The target was a nuclear transport factor 2 family protein from Paenibacillus.

Target sequence: MLTSLANPIQKFIEATNDHNMKALLSVFNDSSVVSDHGRDFSGLKEIKEWADTYYIGMNVTLEIKEATGTGDNYFVSTVVTGDFEGGPFPFDFHFSVNNDVIACLEIIG

Starting nanobody, numbered sequentially along its chain: QVQLQESGGGLVQAGGSLRLSCAASGNTSSIDSMGWYRQAPGKEREFVAAIAKPGSTDYADSVKGRFTISRDNAKNTVYLQMNSLKPEDTAVYYCASYFKPYWGQGTQVTVSS

Backbone model:
Amino acid sequence: MLTSLANPIQKFIEATNDHNMKALLSVFNDSSVVSDHGRDFSGLKEIKEWADTYYIGMNVTLEIKEATGTGDNYFVSTVVTGDFEGGPFPFDFHFSVNNDVIACLEIIG
Amino acid sequence: QVQLQESGGGLVQAGGSLRLSCAASGNTSSIDSMGWYRQAPGKEREFVAAIAKPGSTDYADSVKGRFTISRDNAKNTVYLQMNSLKPEDTAVYYCASYFKPYWGQGTQVTVSS
């Protein structure tokens, strides 16, 4: 299931579960956008702030339930745990990739 | 179940200050990734500020530099220090967890000119 995903998505998931901020940021660039809970975080600085506050900083851990997609667009259904009240929670990750970089990530819970 | 209770609102003159409190109760050991939101009459609820762990904070552009979010883990309480208040800060303020927010009654902040 993980090996069926584009390379930057595999790295994103591995970095998430290793809680590795440097590895996480390596799959984005200054044109990348992360959308989470109706807010957009554009570029590496804002994505790092998002990850520090809501993602890596909360020790988010993903369990992949289903992954679909081809080419540039992937949909990954997950169960998320971390340092927050409640859970595990289902979240869906929509990835757009471009040249080995995640161009857009939308997280829907 | 975690219950969240906002307090500290009131009427204040423009330029003044208020400190809001969000107390968590129930069987919680932490208040990780808590936030403040606000809703003015006739507008959508909007993000104000969030804190996850010491040093990990996020602010809406409209309040940056004027509002400070902090927390006291021993008291399971998150605070919003609001300085240099403006009439446009008038709203009901809510606290909620970032991941699965539940909205309570909130606390009214009214800033008079």

Everything said here about structures and binding comes from computed predictions rather than measurements.

The first mutant, D32E/S33I/Y98R, was expected to reduce affinity. In the starting nanobody, our template, Y98 in CDR3 hydrogen-bonded to the target's D36 and H37 and lay against its Y54, while D32 and S33 in CDR1 sat by the target's M58. The mutant could not be placed reliably. Losing the tyrosine was a plausible cause, but the mutations came together.

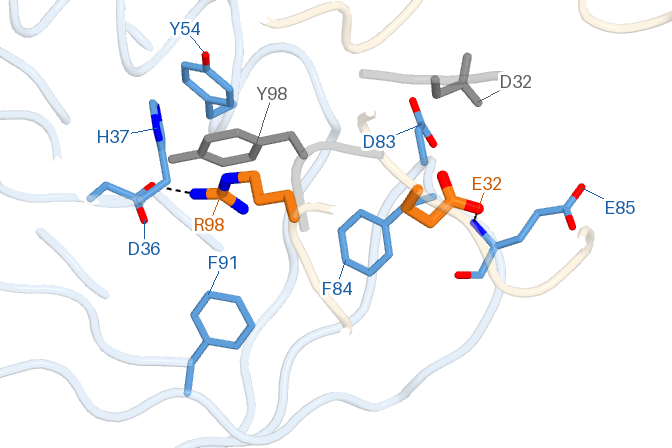
Y98R and D32E near the target's D36, H37, Y54 and E85, with old side chains gray, new ones orange and target residues blue. Throughout, dashed lines are the polar contacts of just the one model drawn; the text follows the consensus of the predictions, so the two can differ.

S33M/D58M was less likely to bind, by the model. The binder's D58, in CDR2, had formed a salt bridge with the target's R39 and a hydrogen bond to its Y54. Methionine can replace neither, which may explain why no convincing complex emerged, though S33M could have contributed.

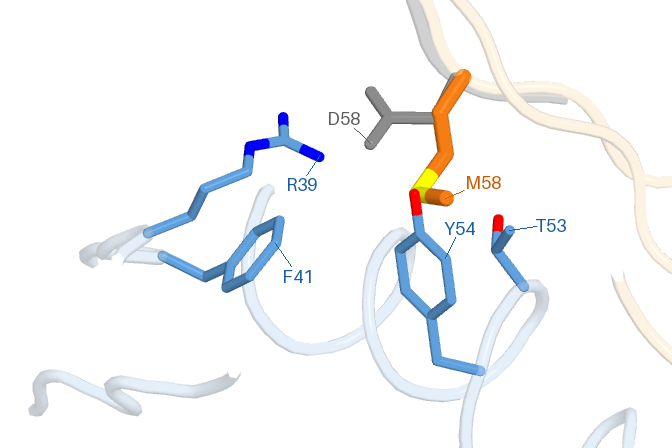
D58M superposed beside the target's R39, T53 and Y54.

K100L alone was expected to lower affinity. The lysine, in CDR3, had rested against the target's F89. Leucine would seem a good partner for an aromatic ring, yet the binding mode became uncertain, and the contacts did not say why.

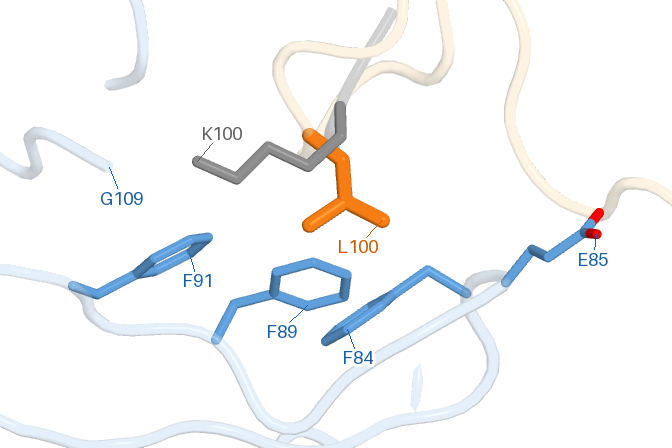
K100L near the target's F84, F89 and F91.

With A52H/K53N/Y98K, the model again judged binding less likely. In CDR2, A52 had touched the target's T53, and K53 had grazed its G57. Lysine at binder position 98 removed the ring that lay on the target's H37 and Y54, a possible reason why no clear placement was found.

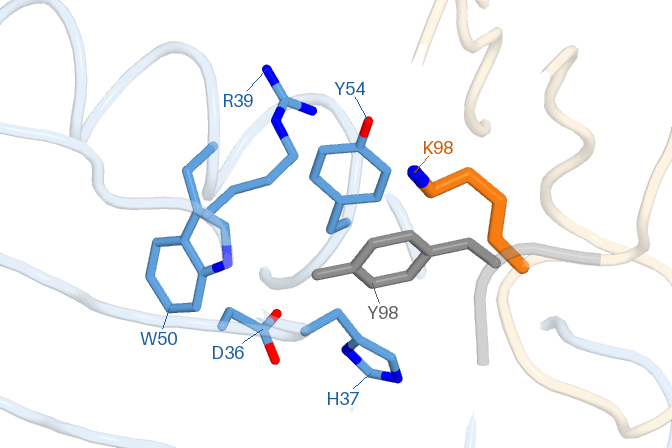
Y98K superposed near the target's D36, H37 and Y54.

S33E/D58G/Y98L was also expected to weaken affinity, and its position on the target was unresolved. It gave up the polar side chains of both D58 and Y98 and put a charge where S33 had met the target's hydrophobic M58. Any of these could have hurt.

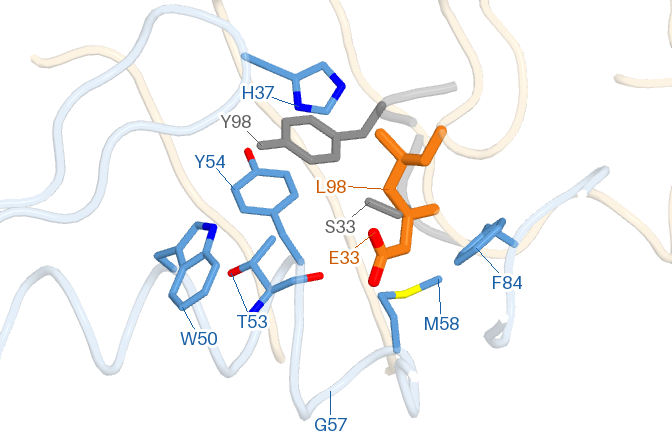
Y98L and S33E superposed near the target's H37, Y54 and M58.

S56T/D58E came out less likely to bind in the model. The binder's S56 had only brushed the target's D52 and T53, and glutamate preserved the charge facing its R39. Even these conservative mutations left no dependable complex, for no obvious reason, and the starting design remained the template.

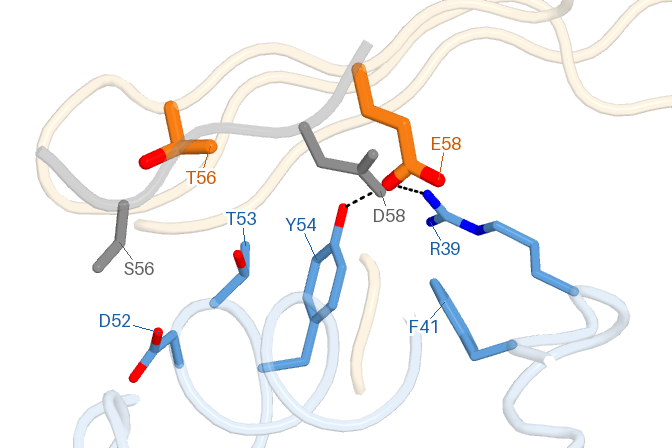
D58E and S56T near the target's R39, D52, T53 and Y54.

T28V/I31K/A52V was expected to enhance affinity and became the template. The nanobody shifted, and V52 met the target's Y54 and M58 where alanine had met T53, perhaps a better hydrophobic fit. The binder's K53 gained a hydrogen bond to the backbone of the target's G57, while its A50 left Y54. In CDR1, K31 just reached the target's E85, and position 28 still had no stable contact.

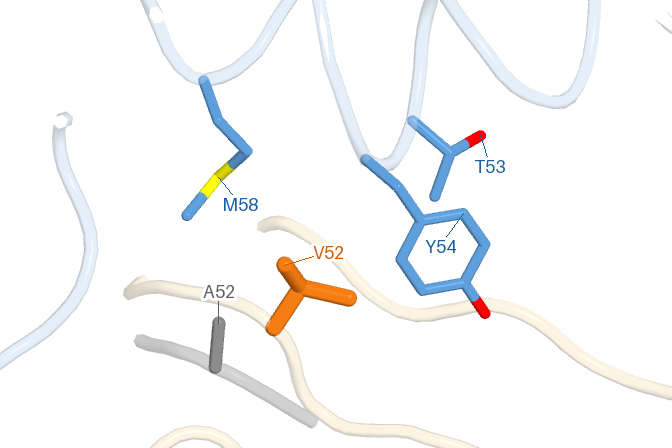
A52V, with the two binders superposed, beside the target's T53, Y54 and M58.

S29F made binding more likely, by the model, and was carried forward. Neither residue at this CDR1 position held a steady contact. Elsewhere, the binder's D32 settled against the target's E85, while Y98 lost hydrogen bonds to the target's D36 and H37, and F99 came off its F89. These changes did not explain the gain, which may have come from the loop's shape.

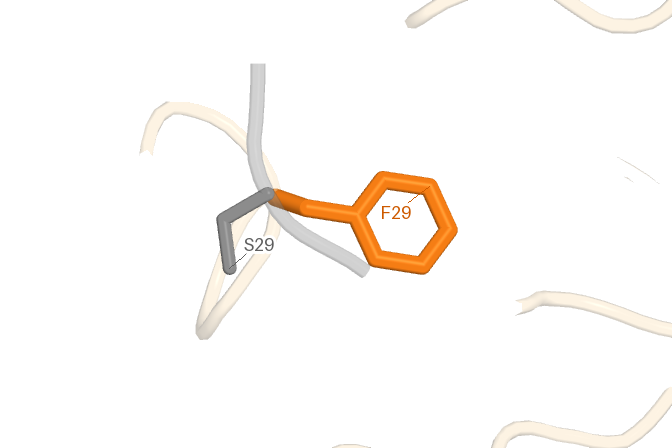
S29F, with the two binders superposed and no target residue near enough to draw.

D32E/S33I/K100A was expected to raise affinity further and became the template. I33 lay against the target's Y54 and M58, a largely hydrophobic patch that serine had hardly reached, although V52 let go of Y54. E32 only skimmed the target's F84 and E85, and A100 still touched its F89, so that contact did not require lysine. The binder's Y98 recovered its hydrogen bonds, and its F99 met the target's V60. D32E and S33I had also appeared in the first mutant, which cast more suspicion on Y98R, though the template had since changed.

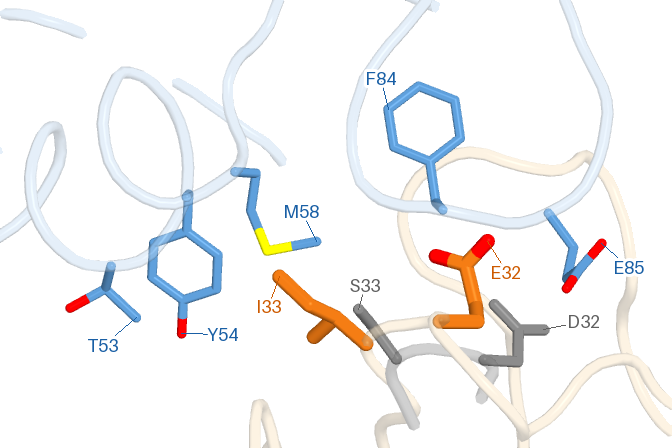
S33I and D32E near the target's Y54, M58, F84 and E85.

For K31E/Y98I/F99Y, the expectation was reduced affinity. K31 had lain along the target's D83, F84 and E85, and glutamate now put like charges together at E85. I98 kept contact with the target's Y54 but lost the hydrogen bonds to D36 and H37. Y99 bonded to the backbone of the target's Y54, but gave up M58, V60 and F91 in the hydrophobic cluster that phenylalanine had occupied. Each was a plausible cost.

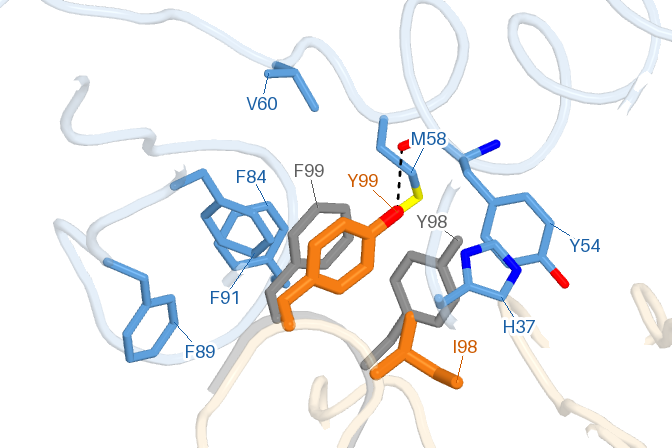
F99Y and Y98I among the target's H37, Y54, M58, F84 and F91.

S30T/P101G was more likely to bind, by the model, and took over as the template. Where serine had scarcely touched the target's E85, T30 hydrogen-bonded to it through both side chain and backbone. The binder's K31 and E32 added backbone bonds to E85, and E32 leaned on the target's F84. G101, in CDR3, gave up proline's contact with the target's F89. The closer fit of CDR1 probably outweighed that loss, though either mutation could have brought it about.

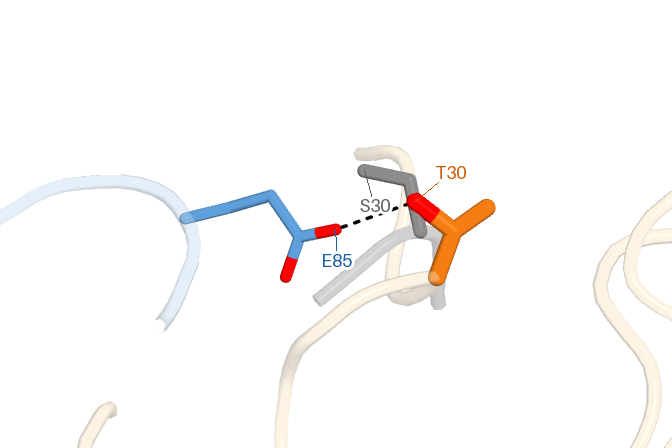
S30T beside the target's E85.

F29W/K31P/D58E was expected to reduce affinity sharply. W29, like the phenylalanine before it, only grazed the target's E85. Proline has no backbone amide hydrogen to donate, and the backbone bonds from binder positions 30 to 32 to E85 all disappeared. E58 kept the salt bridge to the target's R39 and added a hydrogen bond to its T53, so the loosened CDR1 seemed the likelier cause.

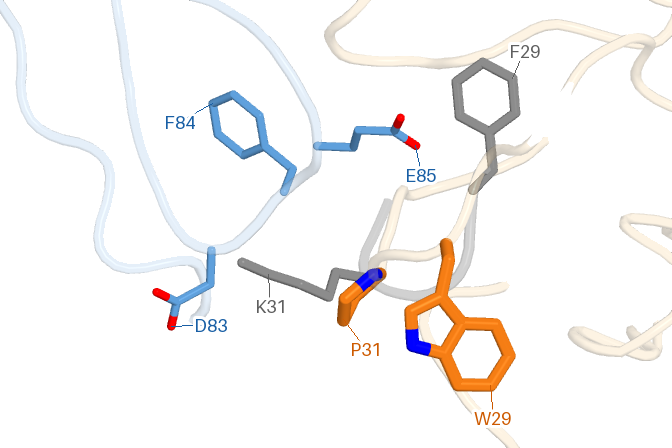
K31P and F29W near the target's D83, F84 and E85.

The model found D58S/F99A far less likely to bind and could not place it with confidence. Serine lacked the charge to pair with the target's R39, and alanine was presumably too small to span its M58, V60, F84, F89 and F91. The two losses could not be separated.

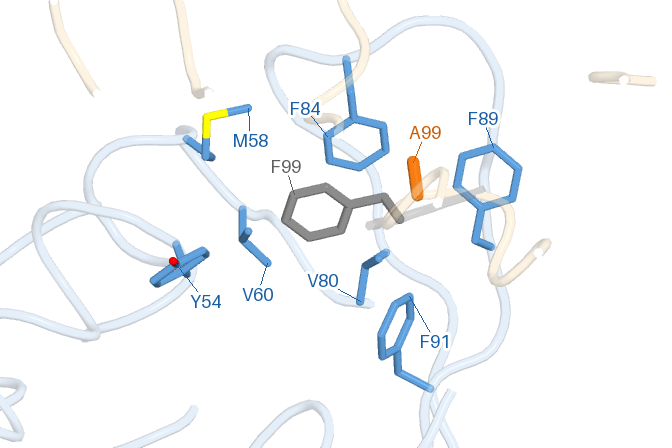
F99A superposed among the target's M58, V60, F84, F89 and F91.

A large drop in affinity was expected for K31F/F99I. I99 still touched the target's F84, F89 and F91 but no longer reached M58 or V60, suggesting that shape mattered as well as hydrophobicity. F31 lay on the target's F84 and E85, but without lysine's charge or its backbone bond, and the binder's T30 and E32 also lost bonds to E85.

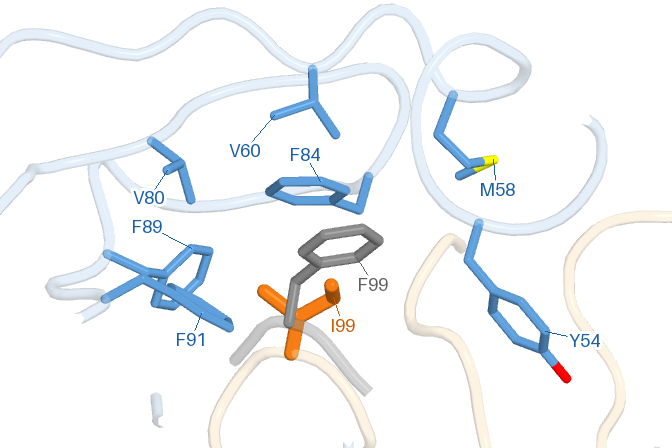
F99I among the target's M58, V60, F84, F89 and F91.

K31L/I33A/F99P was much less likely to bind, by the model, and yielded no reliable complex. It removed the positive charge beside the target's D83 and E85, shortened the side chain on its Y54 and M58, and took the aromatic ring out of its hydrophobic cluster. No single mutation could be blamed.

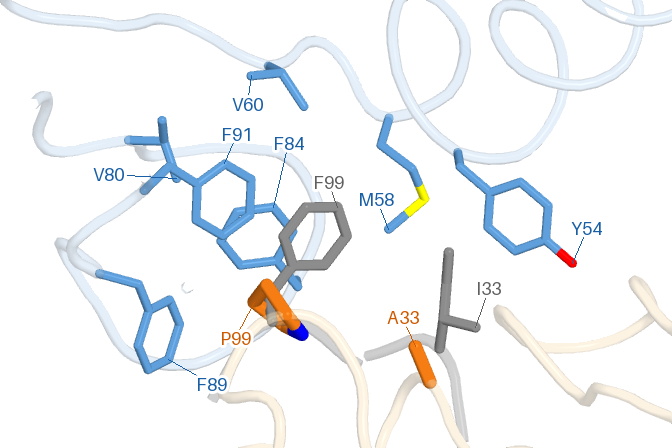
F99P and I33A superposed near the target's Y54, M58, F84 and F91.

Y98I on its own was expected to reduce affinity greatly. Tyrosine had hydrogen-bonded to the target's D36 and H37 while lying against H37 and Y54. Isoleucine has neither ring nor hydroxyl, and the binding mode became uncertain. It had kept a placement in the earlier triple mutant, but both results suggested that this site favored tyrosine's combination of the two.

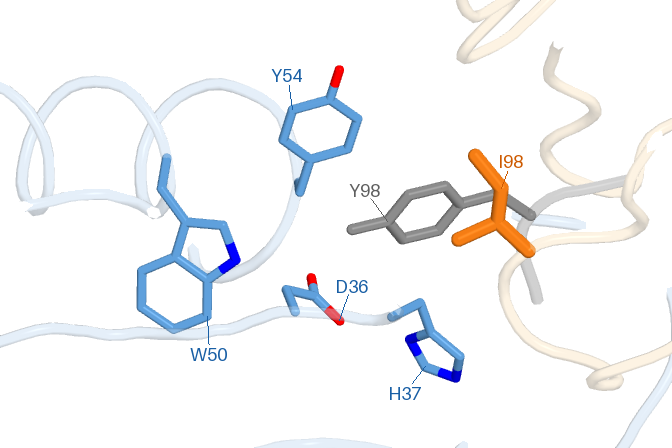
Y98I near the target's D36, H37, W50 and Y54.

The best design overall therefore carried T28V/S29F/S30T/I31K/D32E/S33I/A52V/K100A/P101G. It had a confidently modelled interface and was far more likely to bind than the starting nanobody, by the model.

Its sequence was: QVQLQESGGGLVQAGGSLRLSCAASGNVFTKEIMGWYRQAPGKEREFVAAIVKPGSTDYADSVKGRFTISRDNAKNTVYLQMNSLKPEDTAVYYCASYFAGYWGQGTQVTVSS

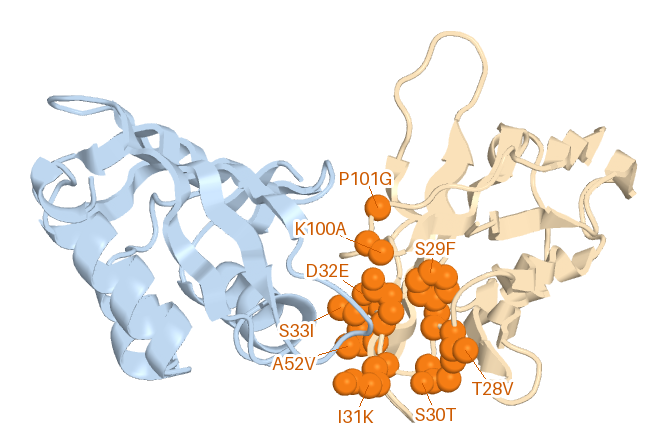
The final complex, with the target pale blue, the binder pale orange and side chains that differ from the start as orange spheres.

So what did this target want? The predictions favored two aromatic anchors in CDR3: Y98, bonding to the target's D36 and H37, and F99, spanning its M58, V60, F84, F89 and F91. They favored an acidic D58 opposite the target's R39, which the framework's F47 also touched, and hydrophobic I33, A50 and V52 over the target's Y54 and M58. In CDR1, they favored T30, K31 and E32 holding the target's E85 through backbone hydrogen bonds, and in CDR3 a small A100 sufficed against its F89.

They argued against replacing the binder's Y98, F99 or D58, against leucine at its position 100, and against an acid, a proline or a bulky hydrophobe at its position 31. Only Y98I and K100L were tested alone among these, so the other warnings remained inferences from combined mutations.